The target was a BON domain-containing protein from Streptomyces.

Target sequence: MNPSDPPIPPGAEGHAEYRIAHLHQRLVDEGAADLGLRVEDRGGTVIISGSVPTAESRQTVLRVAAEVLAGLDRQVDVTVAELTAPDRAERLL

Starting nanobody, numbered sequentially along the chain: QVQLQESGGGLVQAGGSLRVSCAASGRPVSDFDVAWFRQAPGKEREFLAAMLSVGVPLYGDSVRGRFTISRDYAKNSVDLQLDGLRPEDTAVYYCAAASEKWLGFPESNFDYWGQGTQVTVSS

Computed backbone of the complex, before any changes:
């Protein structure tokens, strides 16, 4: 590939890299762009991990990932961060 | 290691256009997801647009249809064309680069930042 040309090989739309970019676009379009989730391709499995601020955001990530990554092996380990939970130690007054 | 430098800011009248540029040195800009943010006085830094390393552009809702992100391989830069400018677009514009793959554009995802370029839109 010429370094001055973008690498878009034939059939690349099915590759995990482009599917992940499409997932990213969908999440931005659905208002979930404030997430700090890590994504990686490990041995043909797409791993998405981290925490999100609300259950609504988690549900959006799960739904959109299922739609966009259909047919790919994936592991979605996304938790909800509890920023105001009264029984957490970081909430001491 | 990469160094980022913004340029192209300035003073422009409402309805006008500017092009801001984020030049990278040290590594090809295509190694990174590169994003543009802005920060007006007294406000939090706001995501505007990103160019993913694979060449896919993404846009925040507030700027979709008015701003266009592009990548210039000859200059090793990621540029943001600012059209239809309004006084509310007045801010310092920052570029940032992430070497790891993330979903989302919180500031903490970005490893490298430029110093910013001021854009001022008069009414």

All structures and outcomes described here were computed, and none was tested in the laboratory.

## Candidate 1: P106Y

The swap P106Y, in the binder's CDR3, was predicted to improve binding greatly. Proline had rested against the target's loop residues D34, L35 and G36. Tyrosine kept these contacts and added a hydrogen bond to the backbone of D34. Its broad ring and hydroxyl probably suited a loop that offered both a surface to cover and exposed polar groups. This candidate became the running best.

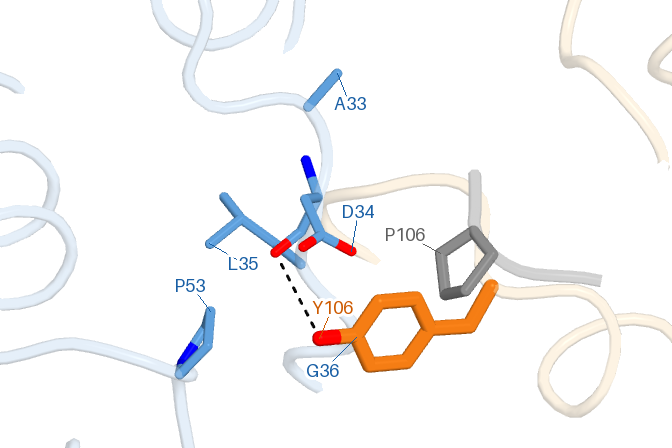
P106Y is shown with target residues A33, D34, L35, G36 and P53, with the old side chain in gray, the new one in orange and the target's residues in blue. Throughout, dashed lines are the polar contacts of just the one model drawn; some don't hold up in repeat predictions, and the text doesn't count them.

## Candidate 2: F110Y

Adding F110Y, further along CDR3, gave a better predicted binder. Neither ring made lasting contact with the target, but the binder's Y106 gained another hydrogen bond to the target's D34. Any benefit was presumably indirect, perhaps through the way CDR3 was supported. The running best now carried both P106Y and F110Y.

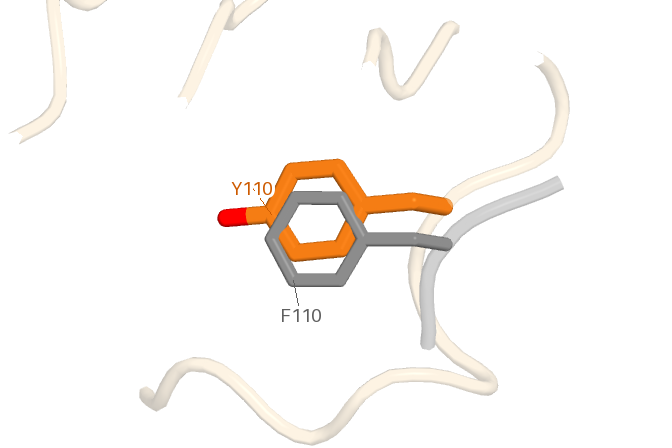
F110Y is shown, with no target residue near enough to be drawn.

## Candidate 3: W102F

With W102F in CDR3, predicted affinity was lower. Tryptophan had lain across the target's G36, L37 and R38 while its backbone hydrogen-bonded to H24. Phenylalanine preserved that bond but no longer reached G36, suggesting that the smaller ring covered too little surface. The binder's F105 gained contacts with the target's A33 and L35, while Y106 lost its extra bond to D34. The swap was dropped.

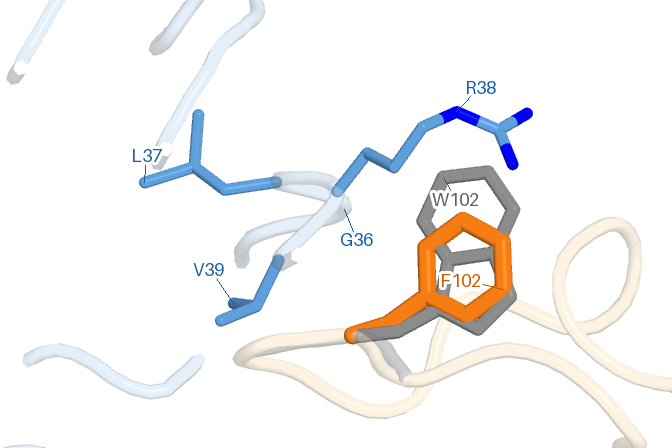
W102F is shown beside target residues G36, L37, R38 and V39.

## Candidate 4: G104Y

The CDR3 swap G104Y was predicted to be severely damaging. Glycine had hydrogen-bonded through its backbone to the target's H24. With tyrosine, the binder could not be placed reliably, so its new contacts were unknown. A bulky ring may have lacked room, or the loop may have needed glycine's unusual backbone freedom. Glycine was retained.

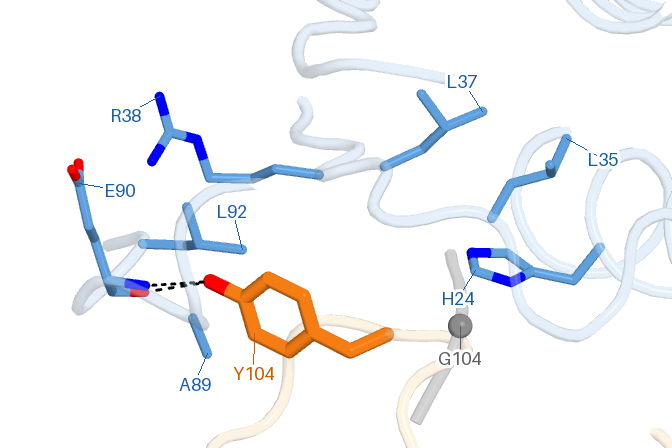
G104Y is shown with target residues H24, L35, L37, R38, A89, E90 and L92.

## Candidate 5: V54I

In CDR2, V54I was predicted to bind far worse than the running best. Valine had sat against E17 and Y18 on the target's helix, and isoleucine touched both and also reached A21. In CDR3, F105 gained a backbone bond to the target's L35 and Y106 lost its extra bond to D34. These contacts did not explain so large a decline, although the longer side chain may have strained a snug fit. Valine stayed.

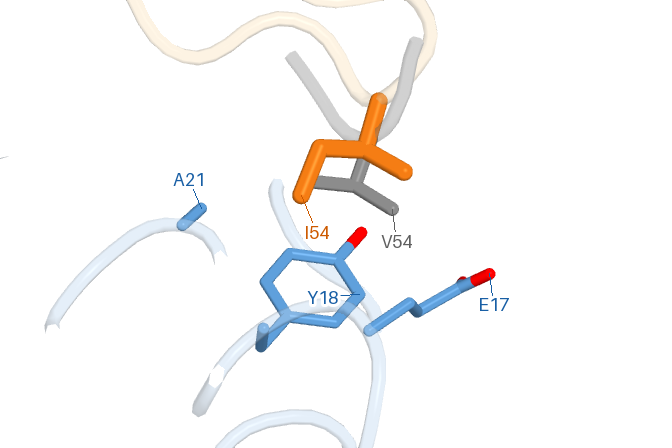
V54I is shown against target residues E17, Y18 and A21.

## Candidate 6: W102M

W102M, in CDR3, made a much poorer predicted binder. Methionine touched the target's G36, L37 and R38 as tryptophan had, but the backbone hydrogen bond to H24 disappeared. The binder's Y106 also lost its extra bond to D34, while F105 gained a backbone bond to A33. Taken with W102F, this suggested that a large, rigid ring held the loop in place better than a smaller ring or a flexible chain. Tryptophan was kept.

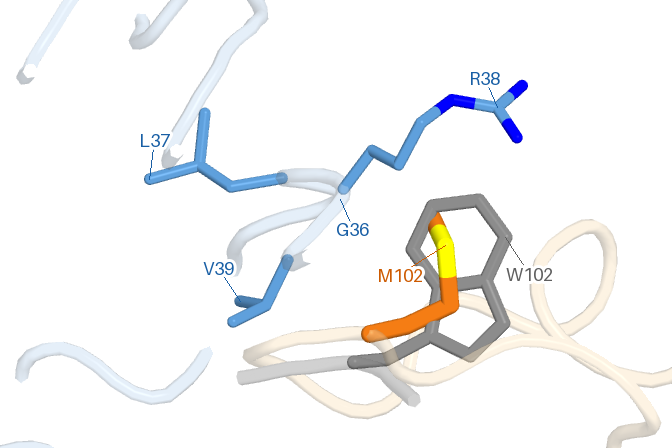
W102M is shown alongside target residues G36, L37, R38 and V39.

## Candidate 7: S53T

The CDR2 swap S53T was predicted to be tolerated, with about the same affinity. Serine had only grazed the target's E17, and threonine made no persistent contact, so little seemed to be at stake. F105 gained a backbone bond to the target's L35, and Y106 again lost its extra bond to D34. Because that loss carried no evident cost here, it was unlikely to explain the other declines by itself. The running best was unchanged.

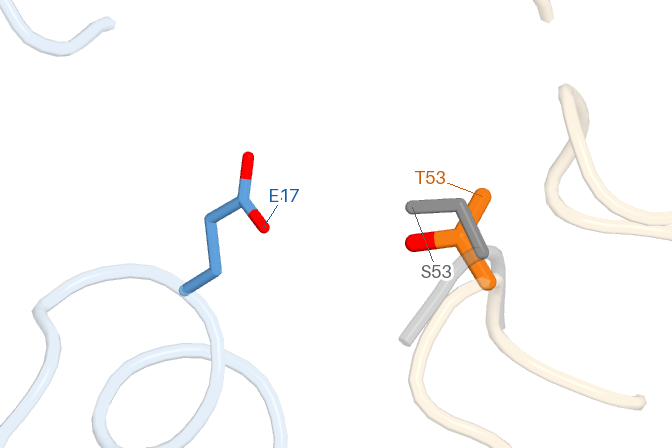
S53T is shown near target residue E17.

## Candidate 8: S53Y

At the same position, S53Y was predicted to impair binding. Tyrosine pressed against the target's E17, which serine had hardly reached, and the binder's neighboring L52 picked up contact with H24. Y106 lacked its extra bond to D34. The added contacts did not account for the result, but a site that accepted small serine and threonine may have had to rearrange around a ring. The swap was set aside.

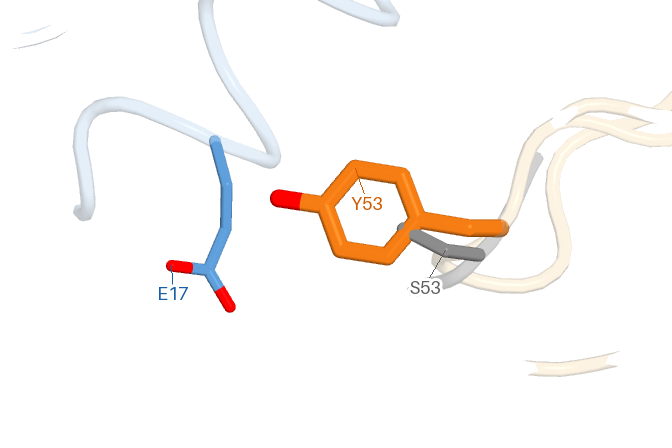
S53Y is shown with target residue E17.

## Candidate 9: L58N

Predicted affinity was far lower with L58N in CDR2. Leucine had leaned on H24 and Q25 of the target's helix, whereas the asparagine candidate had no dependable modelled arrangement. Even polar residues such as histidine and glutamine offer ring faces and methylene groups for a nonpolar partner to cover, a role that a small amide probably filled poorly. Leucine remained.

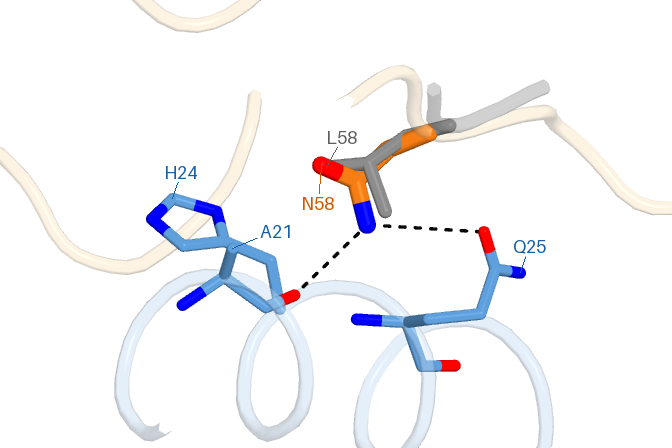
L58N is shown next to target residues A21, H24 and Q25.

## Candidate 10: E100Q

E100Q, in CDR3, left predicted affinity essentially unchanged. Glutamate had formed a salt bridge with the target's R38. Glutamine, similar in shape but neutral, lay against the same arginine and hydrogen-bonded to it. The charge therefore appeared dispensable when a polar partner remained. The running best kept its glutamate.

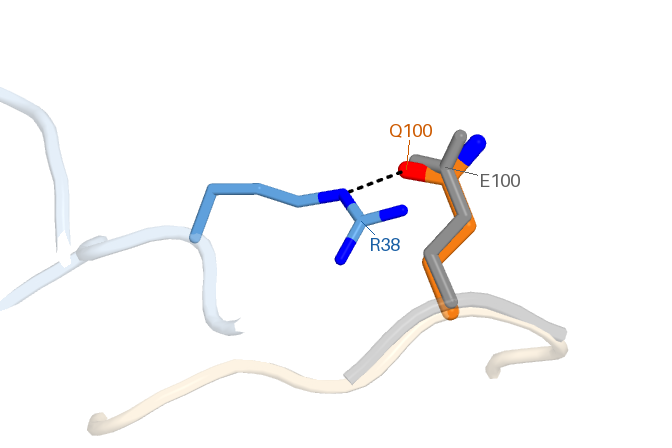
E100Q is shown with target residue R38.

## Candidate 11: L103I

The CDR3 swap L103I was predicted to bind worse. Leucine had nestled among the target's L23, H24, L27, L37, V39 and I48, a largely hydrophobic patch between helix and strands. Isoleucine kept the backbone bond to L37 and added one to G36, but lost the packing against L27, L37 and I48. The binder's F105 gained contacts with A33 and L35, and Y106 lost its extra bond to D34. Isoleucine branches closer to the backbone and probably filled the patch less deeply despite its equal size. It was not carried forward.

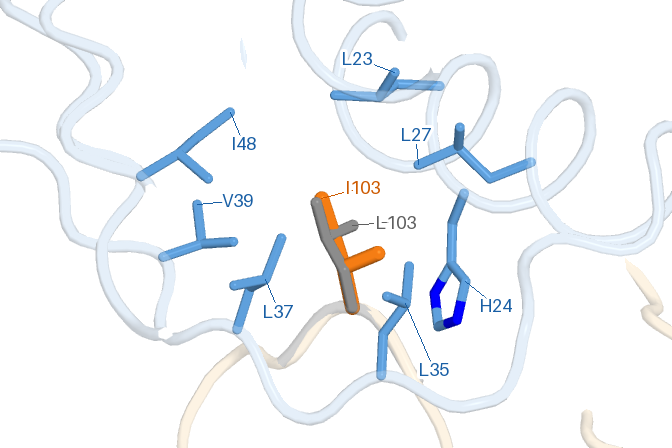
L103I is shown among target residues L23, H24, L27, L35, L37, V39 and I48.

## Candidate 12: G104S

G104S was predicted to impair binding severely. Serine touched the target's D34 but lacked glycine's backbone hydrogen bond to H24. Its CDR3 neighbors also loosened, with W102 leaving the target's G36 and L37, and L103 leaving I48. Since both a small and a large side chain had fared badly here, the loop's shape probably depended on having none. Glycine stayed in the running best.

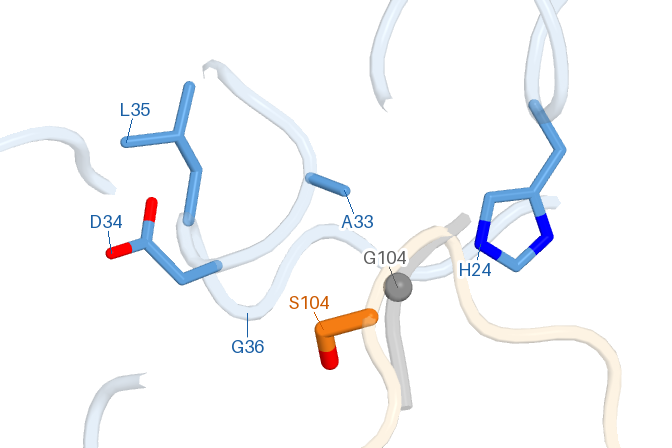
G104S is shown with target residues H24, A33, D34, L35 and G36.

## Candidate 13: F105P

Also in CDR3, F105P gave a far poorer predicted binder. Phenylalanine had covered H24 and V28 on the target's helix, and with proline no trustworthy binding geometry emerged. Proline removed the aromatic surface, restricted the backbone and took away an amide hydrogen, any of which could have mattered. The swap was discarded.

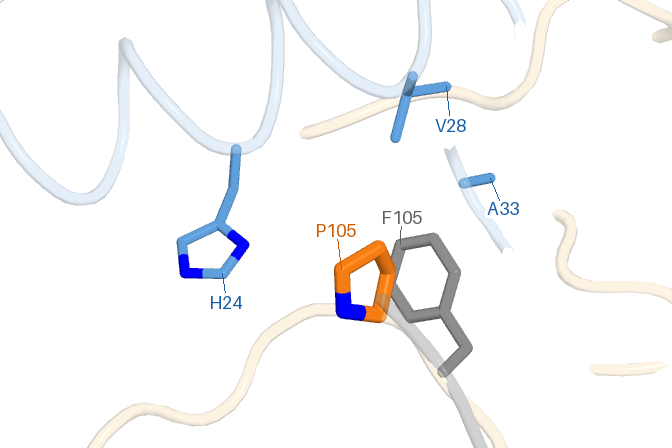
F105P is shown beside target residues H24, V28 and A33.

## Candidate 14: V54F

The CDR2 swap V54F was predicted to be highly damaging. Valine had fitted against the target's E17 and Y18, but the phenylalanine candidate's position on the target was too uncertain to interpret. Together with V54I, the result suggested that this site had little room for anything larger than valine, which was retained.

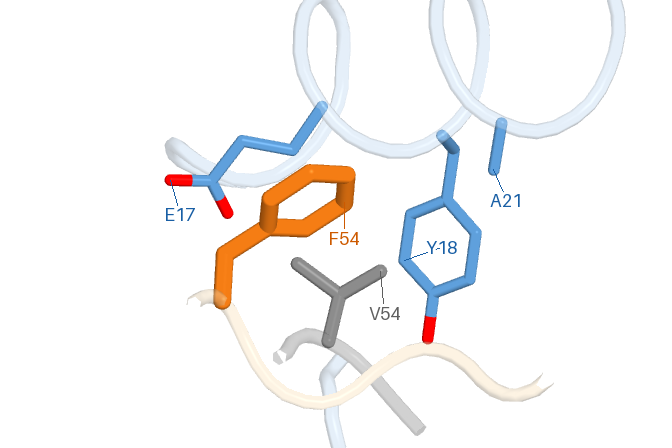
V54F is shown near target residues E17, Y18 and A21.

## Candidate 15: F105D

With F105D in CDR3, predicted affinity was much lower. The ring that had covered the target's H24 and V28 was gone, and the modelled complex was again unreliable. Aspartate is short, charged and costly to strip of water, which makes it a poor partner for valine. Loss of the large nonpolar ring was a plausible cause common to this swap and F105P. Phenylalanine was kept.

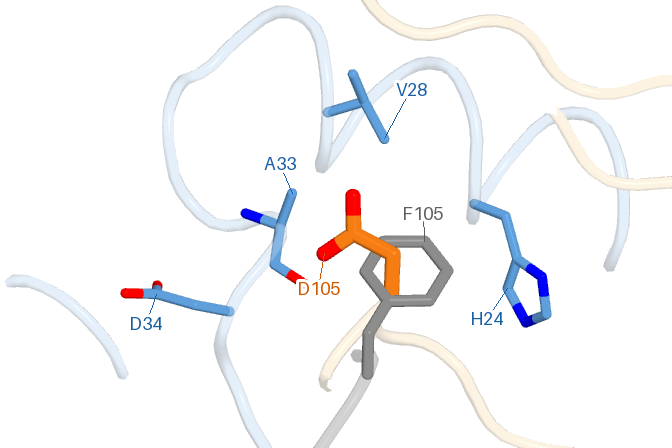
F105D is shown with target residues H24, V28, A33 and D34.

## Candidate 16: P57D

P57D, in CDR2, was predicted to bind about as well as the running best. Proline had only brushed the target's Q25. Aspartate hydrogen-bonded to Q25 through its backbone, and the binder's F105 gained contact with A33. A bond at the edge of the interface may simply have replaced one with water. The swap was not adopted.

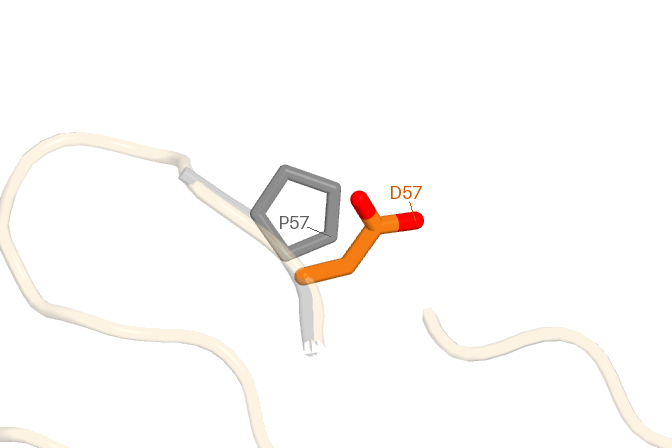
P57D is shown, with no target residue lying close enough to appear.

## The resulting design

The best design overall was candidate 2, carrying P106Y and F110Y. It was predicted to bind far better than the starting nanobody, and its interface was modelled with confidence.

Final sequence: QVQLQESGGGLVQAGGSLRVSCAASGRPVSDFDVAWFRQAPGKEREFLAAMLSVGVPLYGDSVRGRFTISRDYAKNSVDLQLDGLRPEDTAVYYCAAASEKWLGFYESNYDYWGQGTQVTVSS

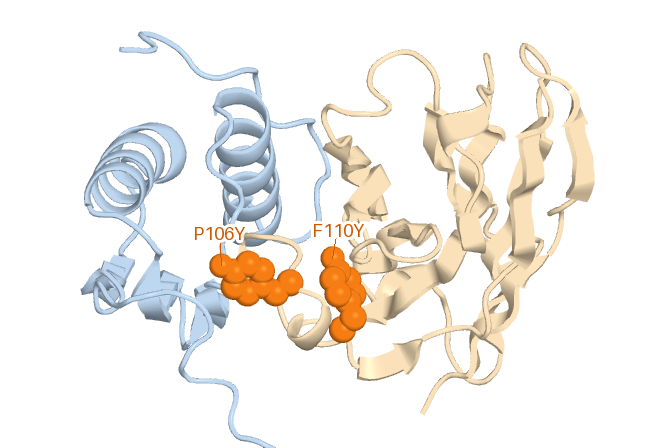
The whole final complex is shown with the target in pale blue, the binder in pale orange and the side chains that differ from the start as orange spheres.

## What the target wanted

The predictions favored an interface carried by binder positions 102 to 106. They called for tryptophan at 102 over the target's G36 to R38, leucine at 103 in the hydrophobic patch, glycine at 104 beside H24, phenylalanine at 105 against H24 and V28, and tyrosine at 106 on the D34 loop. The binder's K101 and L103 also made backbone bonds to the target's V39 and L37. Tyrosine was preferred at 110 despite making no lasting contact, and either glutamate or glutamine at 100 could partner the target's R38.

Along the target's helix, the predictions favored CDR2's existing nonpolar side chains, with compact valine at 54 and leucine at 58. The binder's L52 and V56 touched the target's A21 but were never varied. Position 53 tolerated a small residue, and 57 accepted aspartate. The changes to avoid were added bulk at 53 or 54, a side chain at 104, earlier branching at 103, a small polar residue at 58, and shrinking or removing the aromatic rings at 102 and 105.